Designing a minibinder for an HTH tetR-type domain-containing protein

The target is an HTH tetR-type domain-containing protein from Gammaproteobacteria.

Target sequence: MTSKLEIRHKQRQDEIINAARRCFRRCGFHAASMSQIASEAQLSVGQIYRYFANKDAIIEEMVRRIIDFRIAQMDIDARTDHFPEVLALRKSLNEDDDALIAGSGCRSHTQPAGYGNA

Starting binder: DEDEDEDLERIKPIIQRIFGESFERLAKKLKSDSKKKQKFIYALFPRDIVEIISEVIDFIFGDDDDDEDDEQ

This is the structural model for those sequences.
Amino acid sequence: MTSKLEIRHKQRQDEIINAARRCFRRCGFHAASMSQIASEAQLSVGQIYRYFANKDAIIEEMVRRIIDFRIAQMDIDARTDHFPEVLALRKSLNEDDDALIAGSGCRSHTQPAGYGNA
Amino acid sequence: DEDEDEDLERIKPIIQRIFGESFERLAKKLKSDSKKKQKFIYALFPRDIVEIISEVIDFIFGDDDDDEDDEQ
């Protein structure tokens, strides 16, 4: 019973997000208005504000969905039987970055005495 | 190009905040998991935020159509 109302609410949020995405891609975030997004979603201005307070709130939900999906993928990868192999690969990539930064000569305690060799 | 810069400056803080919140939720769930899994997730984190930022930008401003196949 309660799930029917929740499903309709989520469906309406999905419709608004898809409409907003189309508006943002068409004319950019700054130029898209809540009124344009409501029209794109076939909603009144009053209806869209029931779901999102402003454009930033719509962006927040878009971002949240993408990031949550990606983080869920990382959690799944961490649970696989291939975990040690994946970790070794990631360490190799991170060490290359760290070695590059460390090799930039940030430390001064290396070989200052070599200067005196003429 | 000024309009894209303003949009990016508006959106980047949102991406960073939501990523931090989502990662903290993941970390709480992983406290009951092995330390190896926790280390794996932390090892992935810095690289994946760059990819996530790029993906969010592409989702909002990028092409919907995947026309990078030949003949398209």

All structures and outcomes here are computed, not measured, and real binding may differ.

1. Binder I15 rests on target V63, while binder F61 only grazes target F24, R25, G28 and F29. What does I15→V/F61→L do?

Prediction: The variant ranks about the same, and the starting design stays. V15 still reaches target V63, and L61 remains at the margin. Smaller hydrophobic side chains seem adequate here.

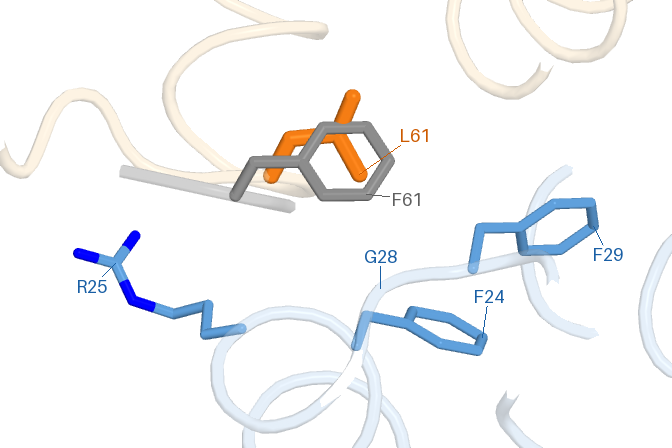
Binder F61→L near target F24, R25, G28 and F29, with the old side chain gray, the new one orange and target residues blue. Dashes in these pictures mark polar contacts in a single prediction; some don't hold up in repeat predictions, and the text doesn't count them.

2. Binder I52 lies against target I67 and R70; binder E4 and V50 have no lasting target contact. How does E4→L/V50→R/I52→A compare?

Prediction: Binding is predicted to be essentially unchanged, so nothing is kept. A52 hardly reaches the isoleucine's partners, and L4 and R50 find none, suggesting that bulk at position 52 is dispensable.

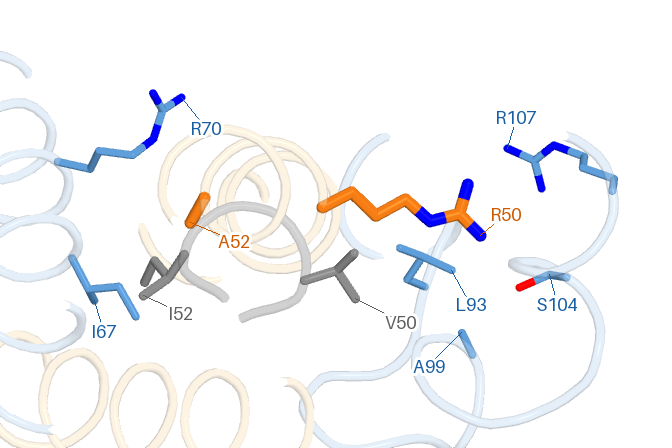
Binder I52→A/V50→R, with target residues including I67 and R70.

3. Binder R25 forms a salt bridge with target D68 but also sits near the like-charged target R64. Binder K36 touches target F83, and binder L44 touches target R90. What follows from R25→Q/K36→P/L44→I?

Prediction: The variant comes out level and is not adopted. Q25 gives up both the attraction and the repulsion, which may cancel. P36 only brushes target F83, while I44 keeps the contact with target R90.

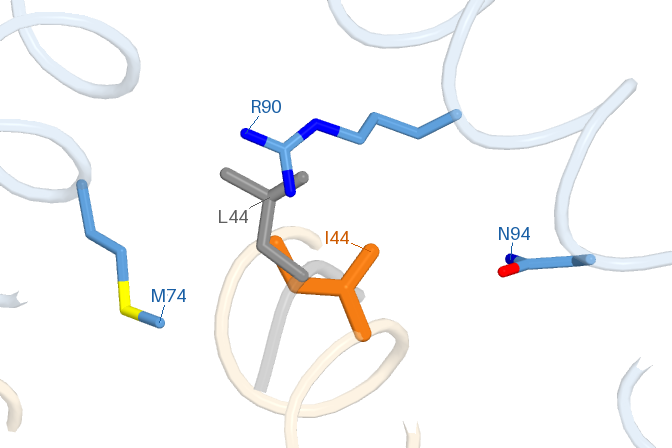
Binder L44→I beside target M74, R90 and N94.

4. In the binder's first helix, I14 sits against target D56, I59 and E60, E21 grazes target R64, and L26 meets target I71. What is expected of I14→F/E21→T/L26→M?

Prediction: The variant ranks worse and is dropped. It has no reliably predicted placement on the target, so contacts cannot explain the result. A phenyl ring might crowd position 14, but that mutation is not tested alone.

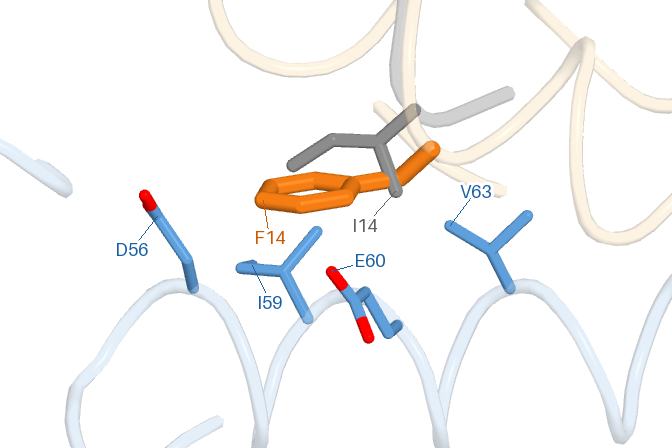
Binder I14→F laid onto the earlier pose, near target D56, I59, E60 and V63.

5. Binder D1 has no steady partner, and binder S22, in the first helix, barely reaches target I67, D68 and I71. How does D1→S/S22→R fare?

Prediction: It is predicted to bind far more tightly and becomes the best design so far. R22 lays its long side chain against target I67 and I71 and forms a salt bridge with target D68, despite the nearby positive charge of target R64. Arginine suits a hydrophobic patch edged by an acid. Since S1 finds no partner, R22 is the likelier cause, though the two changed together.

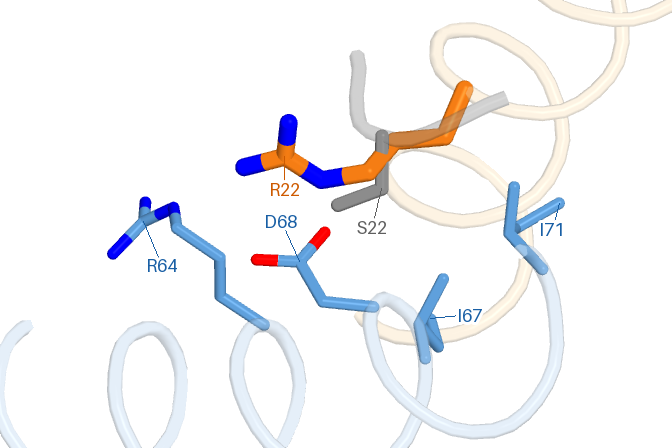
Binder S22→R among target R64, I67, D68 and I71.

6. Binder I11 contacts target I59, binder I52 contacts target I67 and R70, and binder E55 pairs with that same arginine. What happens with I11→E/I52→M/E55→D?

Prediction: The variant falls far behind in the prediction and is discarded. No dependable pose emerges, so any reason is tentative. E11 would put a charge against a hydrophobic side chain, and the shorter D55 might not reach target R70.

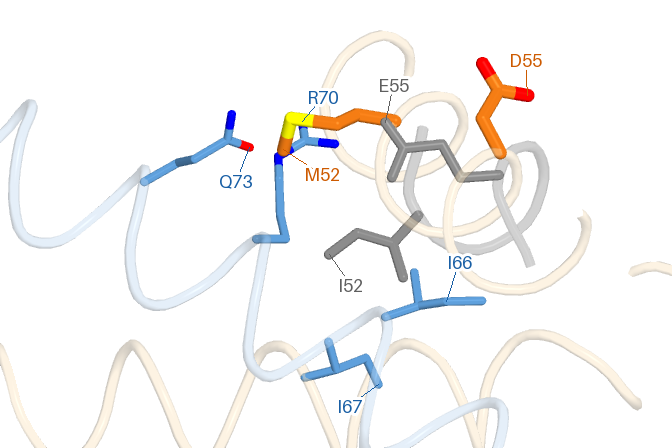
Binder I52→M/E55→D laid onto the earlier pose, near target I66, I67, R70 and Q73.

7. Binder R22 pairs with target D68 and lies on target I67 and I71. In the second helix, binder F40 nestles among target D77, A78, F83 and L87, while binder Y42 has no steady contact. Where does R22→N/F40→Y/Y42→F rank?

Prediction: It ranks far worse and is not kept. The binder shifts, and N22 retains only target I67. Y40 adds a hydrogen bond to target D77 and contacts with target M74 and V86, while F42 stays uninvolved. Losing the arginine's reach and charge is a plausible cause, but the added hydroxyl at position 40 could also contribute.

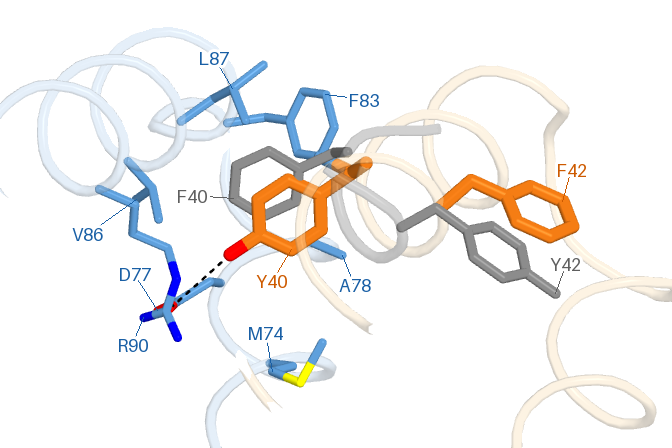
Binder F40→Y/Y42→F, with target residues including M74, D77, A78, F83 and L87.

8. Binder R22 still bridges to target D68 across target I67 and I71. In the binder's tail, G62 grazes target R25 and D65 has no regular partner. What does R22→Y/G62→H/D65→Y bring?

Prediction: Binding is predicted to be much weaker, and the variant is set aside. Y22 touches target I67 and hydrogen-bonds to target D68, but the salt bridge and the target I71 contact are gone, and the pose moves. H62 and Y65 add little contact. Both replacements of R22 accompany large losses, which supports its importance without isolating it.

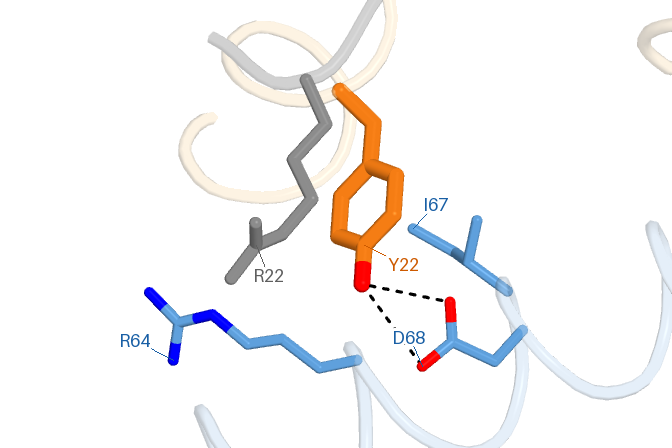
Binder R22→Y near target R64, I67 and D68, with the old binder laid onto the new pose.

9. Binder F59 lies on target I17, R21, M62 and I66, with backbone hydrogen bonds to target R21 and R25. Binder I52 touches target I67 and R70, and binder D64 skims target R25. What is the effect of I52→A/F59→Y/D64→E?

Prediction: These mutations are predicted to improve binding, and all are carried forward. Y59 keeps its ring against target R21, M62 and I66, while A52 and E64 make little or no contact. I52→A was part of a neutral variant earlier, which hints at the other mutations. Tyrosine may suit this partly polar site, but the contacts do not clearly explain the gain.

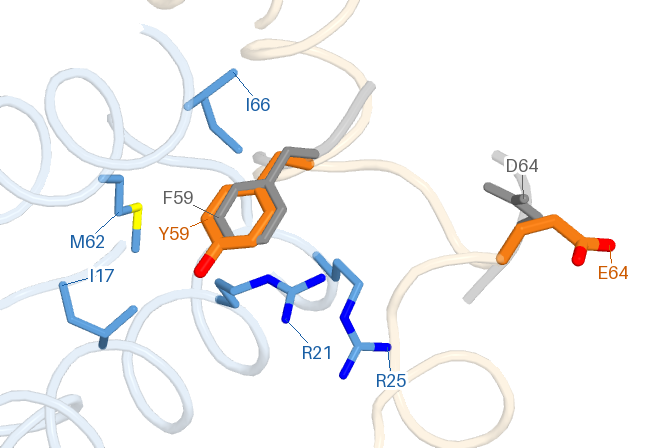
Binder F59→Y/D64→E, with target I17, R21, R25, M62 and I66.

10. Binder F19 contacts target I67, I71 and M74, binder L30 touches target A78, and binder L41's position, currently I41, meets target M74 and A78. How does F19→Y/L30→H/I41→L turn out?

Prediction: The variant comes out ahead in the prediction and is the new best design so far. Binder H30 hydrogen-bonds to target D75 and rests on target A78 and R79. L41 keeps the isoleucine's partners, while Y19 retains only target I67. Histidine's ability to both pack and hydrogen-bond may suit this charged stretch, although its contribution is not separated from the others.

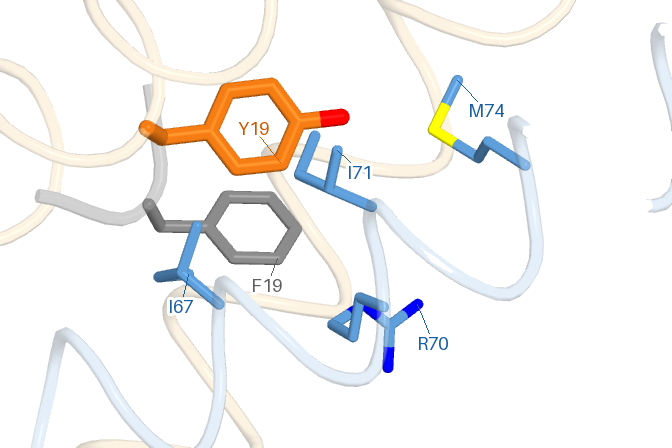
Binder F19→Y beside target I67, R70, I71 and M74.

11. Binder D3 touches target H30, binder L26 lies against target I71, M74 and D75, and binder R47 just reaches target N94. What comes of D3→S/L26→F/R47→Q?

Prediction: The variant is predicted to bind worse and is not retained. F26 has the same partners as leucine, and S3 and Q47 have none. Binder D7 also loses its packing against target H30, and binder R22 its contact with target I71. The larger ring may displace its neighbors, or the start of the helix may be less well held.

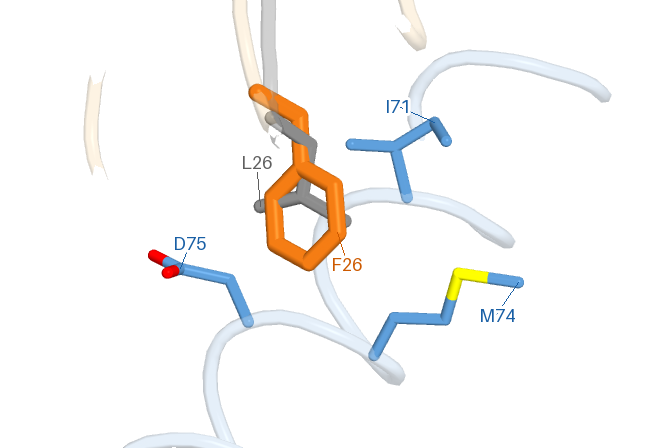
Binder L26→F against target I71, M74 and D75.

12. Binder F40 spans target D77, A78, F83, V86 and L87. Binder D48 forms a salt bridge with target R70 and touches target M74. What does F40→I/D48→Q do?

Prediction: The pair is predicted to impair binding, so both are left out. I40 reaches only target F83 and V86. Q48 stays on target M74 but trades the salt bridge for a hydrogen bond. Either the poorer filling of the pocket or the lost charge could be responsible.

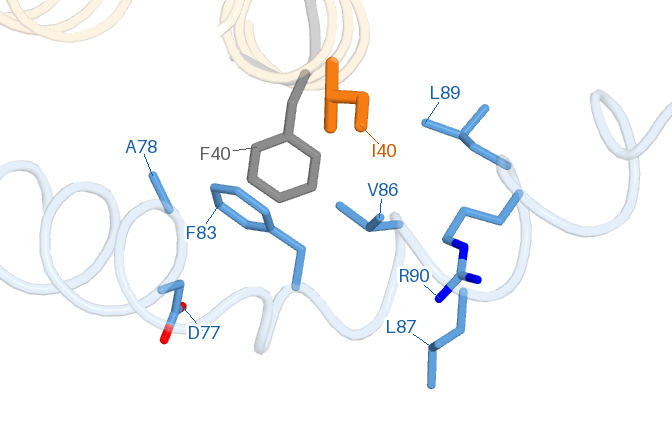
Binder F40→I, with target residues including D77, A78, F83, V86 and L87.

13. Binder D67 and E68 belong to the acidic tail and make no lasting contact with the target. How does D67→Y/E68→K compare?

Prediction: There is no appreciable change in rank, and the best design so far stands. Neither new residue engages the target, which probably explains why even a charge reversal matters so little.

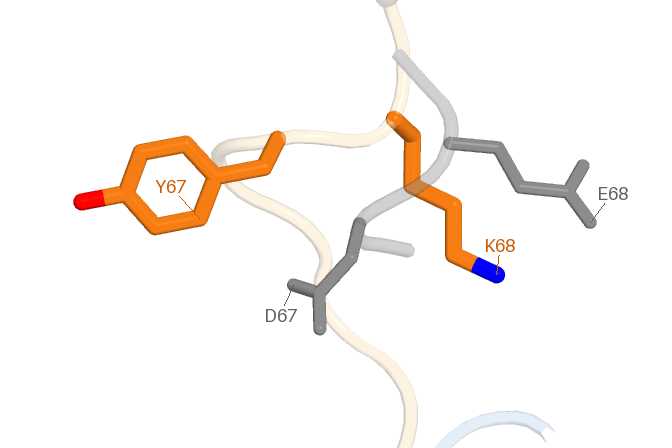
Binder D67→Y/E68→K, with the old binder laid onto the new pose and no target residue close enough to be drawn.

14. Binder I11 meets target F29 and I59, binder I18 meets target E60, V63 and I67, and binder F61 now rests on target F24 and F29. What follows from I11→L/I18→V/F61→L?

Prediction: The variant is predicted to bind more weakly and is dropped. L11 and L61 both lose target F29, and V18 loses target E60. Side-chain shape and size seem to matter even when all stay hydrophobic. F61→L was tolerated in the first variant, but the ring was then barely engaged.

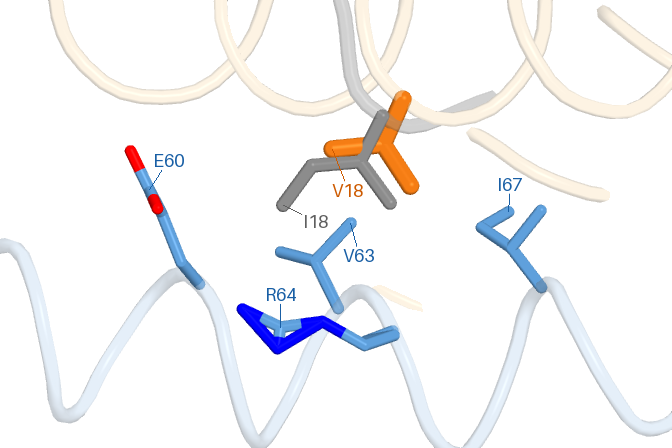
Binder I18→V near target E60, V63, R64 and I67.

15. Binder L41 sits on target M74 and A78. Binder I60 contacts target F24, I59 and M62, and its backbone hydrogen-bonds to target R25; binder E71 has no steady partner. Where does L41→V/I60→M/E71→R land?

Prediction: It ranks much worse and is discarded. V41 scarcely reaches target A78, M60 loses target F24 and the backbone bond, and R71 stays free. Loosened packing at both ends of the second helix is the likely explanation.

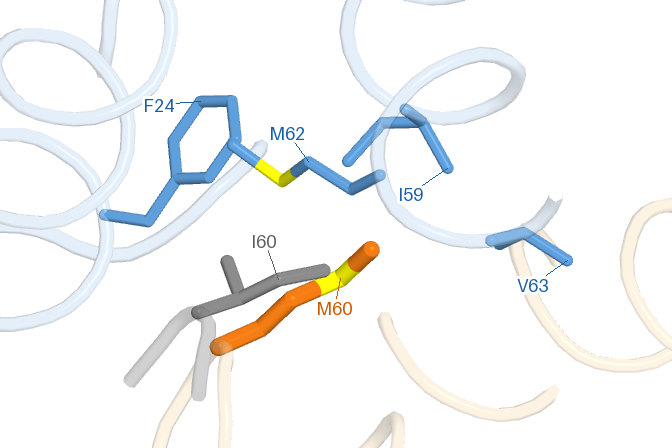
Binder I60→M among target F24, I59, M62 and V63.

16. Binder V56 touches target I66, and binder Y59 lies on target R21, M62 and I66. The binder backbone hydrogen-bonds to target R21 and R25 at Y59, and to target R25 at G62. What is expected of V56→Q/Y59→F/G62→A?

Prediction: The variant is predicted to bind far worse and is not carried forward. The pose shifts; Q56 still touches target I66, but F59 and A62 lose their backbone bonds and barely meet the target. Phenylalanine packed well here in earlier designs, so the polar Q56 or the loss of glycine's flexibility may matter more than the missing hydroxyl.

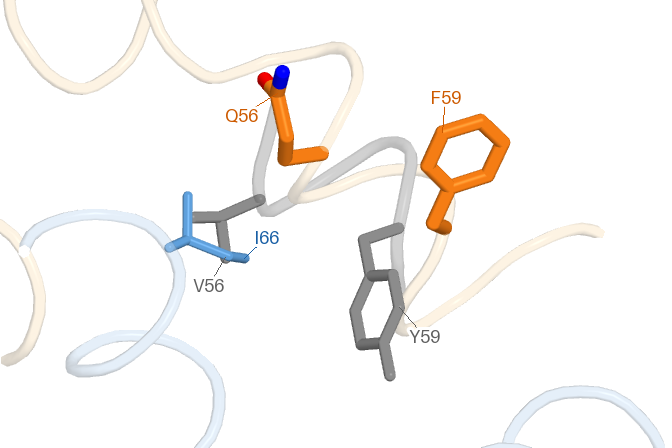
Binder Y59→F/V56→Q near target I66, with the old binder laid onto the new pose.

17. Binder E51 forms a salt bridge with target R70, and binder D67 has no regular contact. What happens with E51→K/D67→G?

Prediction: The variant ranks about the same and is not adopted. K51 only grazes target R70, and G67 stays unengaged. The bridge may be expendable because binder D48 and E55 also pair with that arginine.

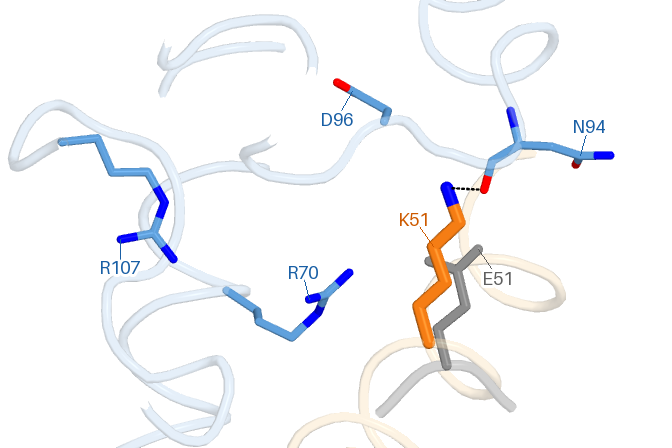
Binder E51→K, with target R70, N94, D96 and R107.

The best design overall is variant 10, which ranks far better than the start in the prediction and has a confidently modelled interface. It carries D1→S/F19→Y/S22→R/L30→H/I41→L/I52→A/F59→Y/D64→E.

Final binder: SEDEDEDLERIKPIIQRIYGERFERLAKKHKSDSKKKQKFLYALFPRDIVEAISEVIDYIFGDEDDDEDDEQ

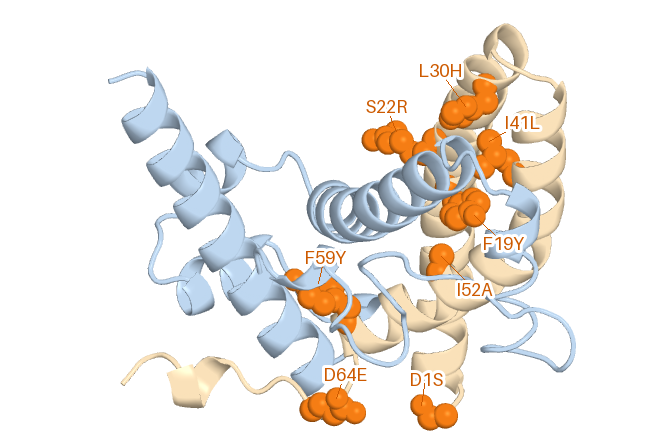
The final complex, with the target pale blue, the binder pale orange and side chains that differ from the start as orange spheres.

The predictions favor two binder helices covering the target's hydrophobic surface from F24 and F29, through I59, M62, I66, I67, I71 and M74, to F83 and L87. Because mutations came in groups, individual preferences remain inferences. On the binder, the favored packing comes from isoleucine at 11, 14, 18 and 60, leucine at 26 and 41, valine at 56, and aromatic rings at F40, Y59 and F61.

Around that core, the predictions favor matched polar groups. The strongest case is binder R22, which covers target I67 and I71 while pairing with target D68. Binder H30 offers a hydrogen bond to target D75, binder D48 and E55 answer target R70, and the binder backbone from Y59 to G62 meets target R21 and R25.

Binder positions 51, 67 and 68 appear tolerant, and alanine suffices at 52. The changes to avoid, going by the predictions, are replacing R22, putting charged or polar side chains at 11 or 56, shrinking 18, 40 or 41, adding bulk at 14 or 26, and disturbing the end of the second helix and the glycine that follows it.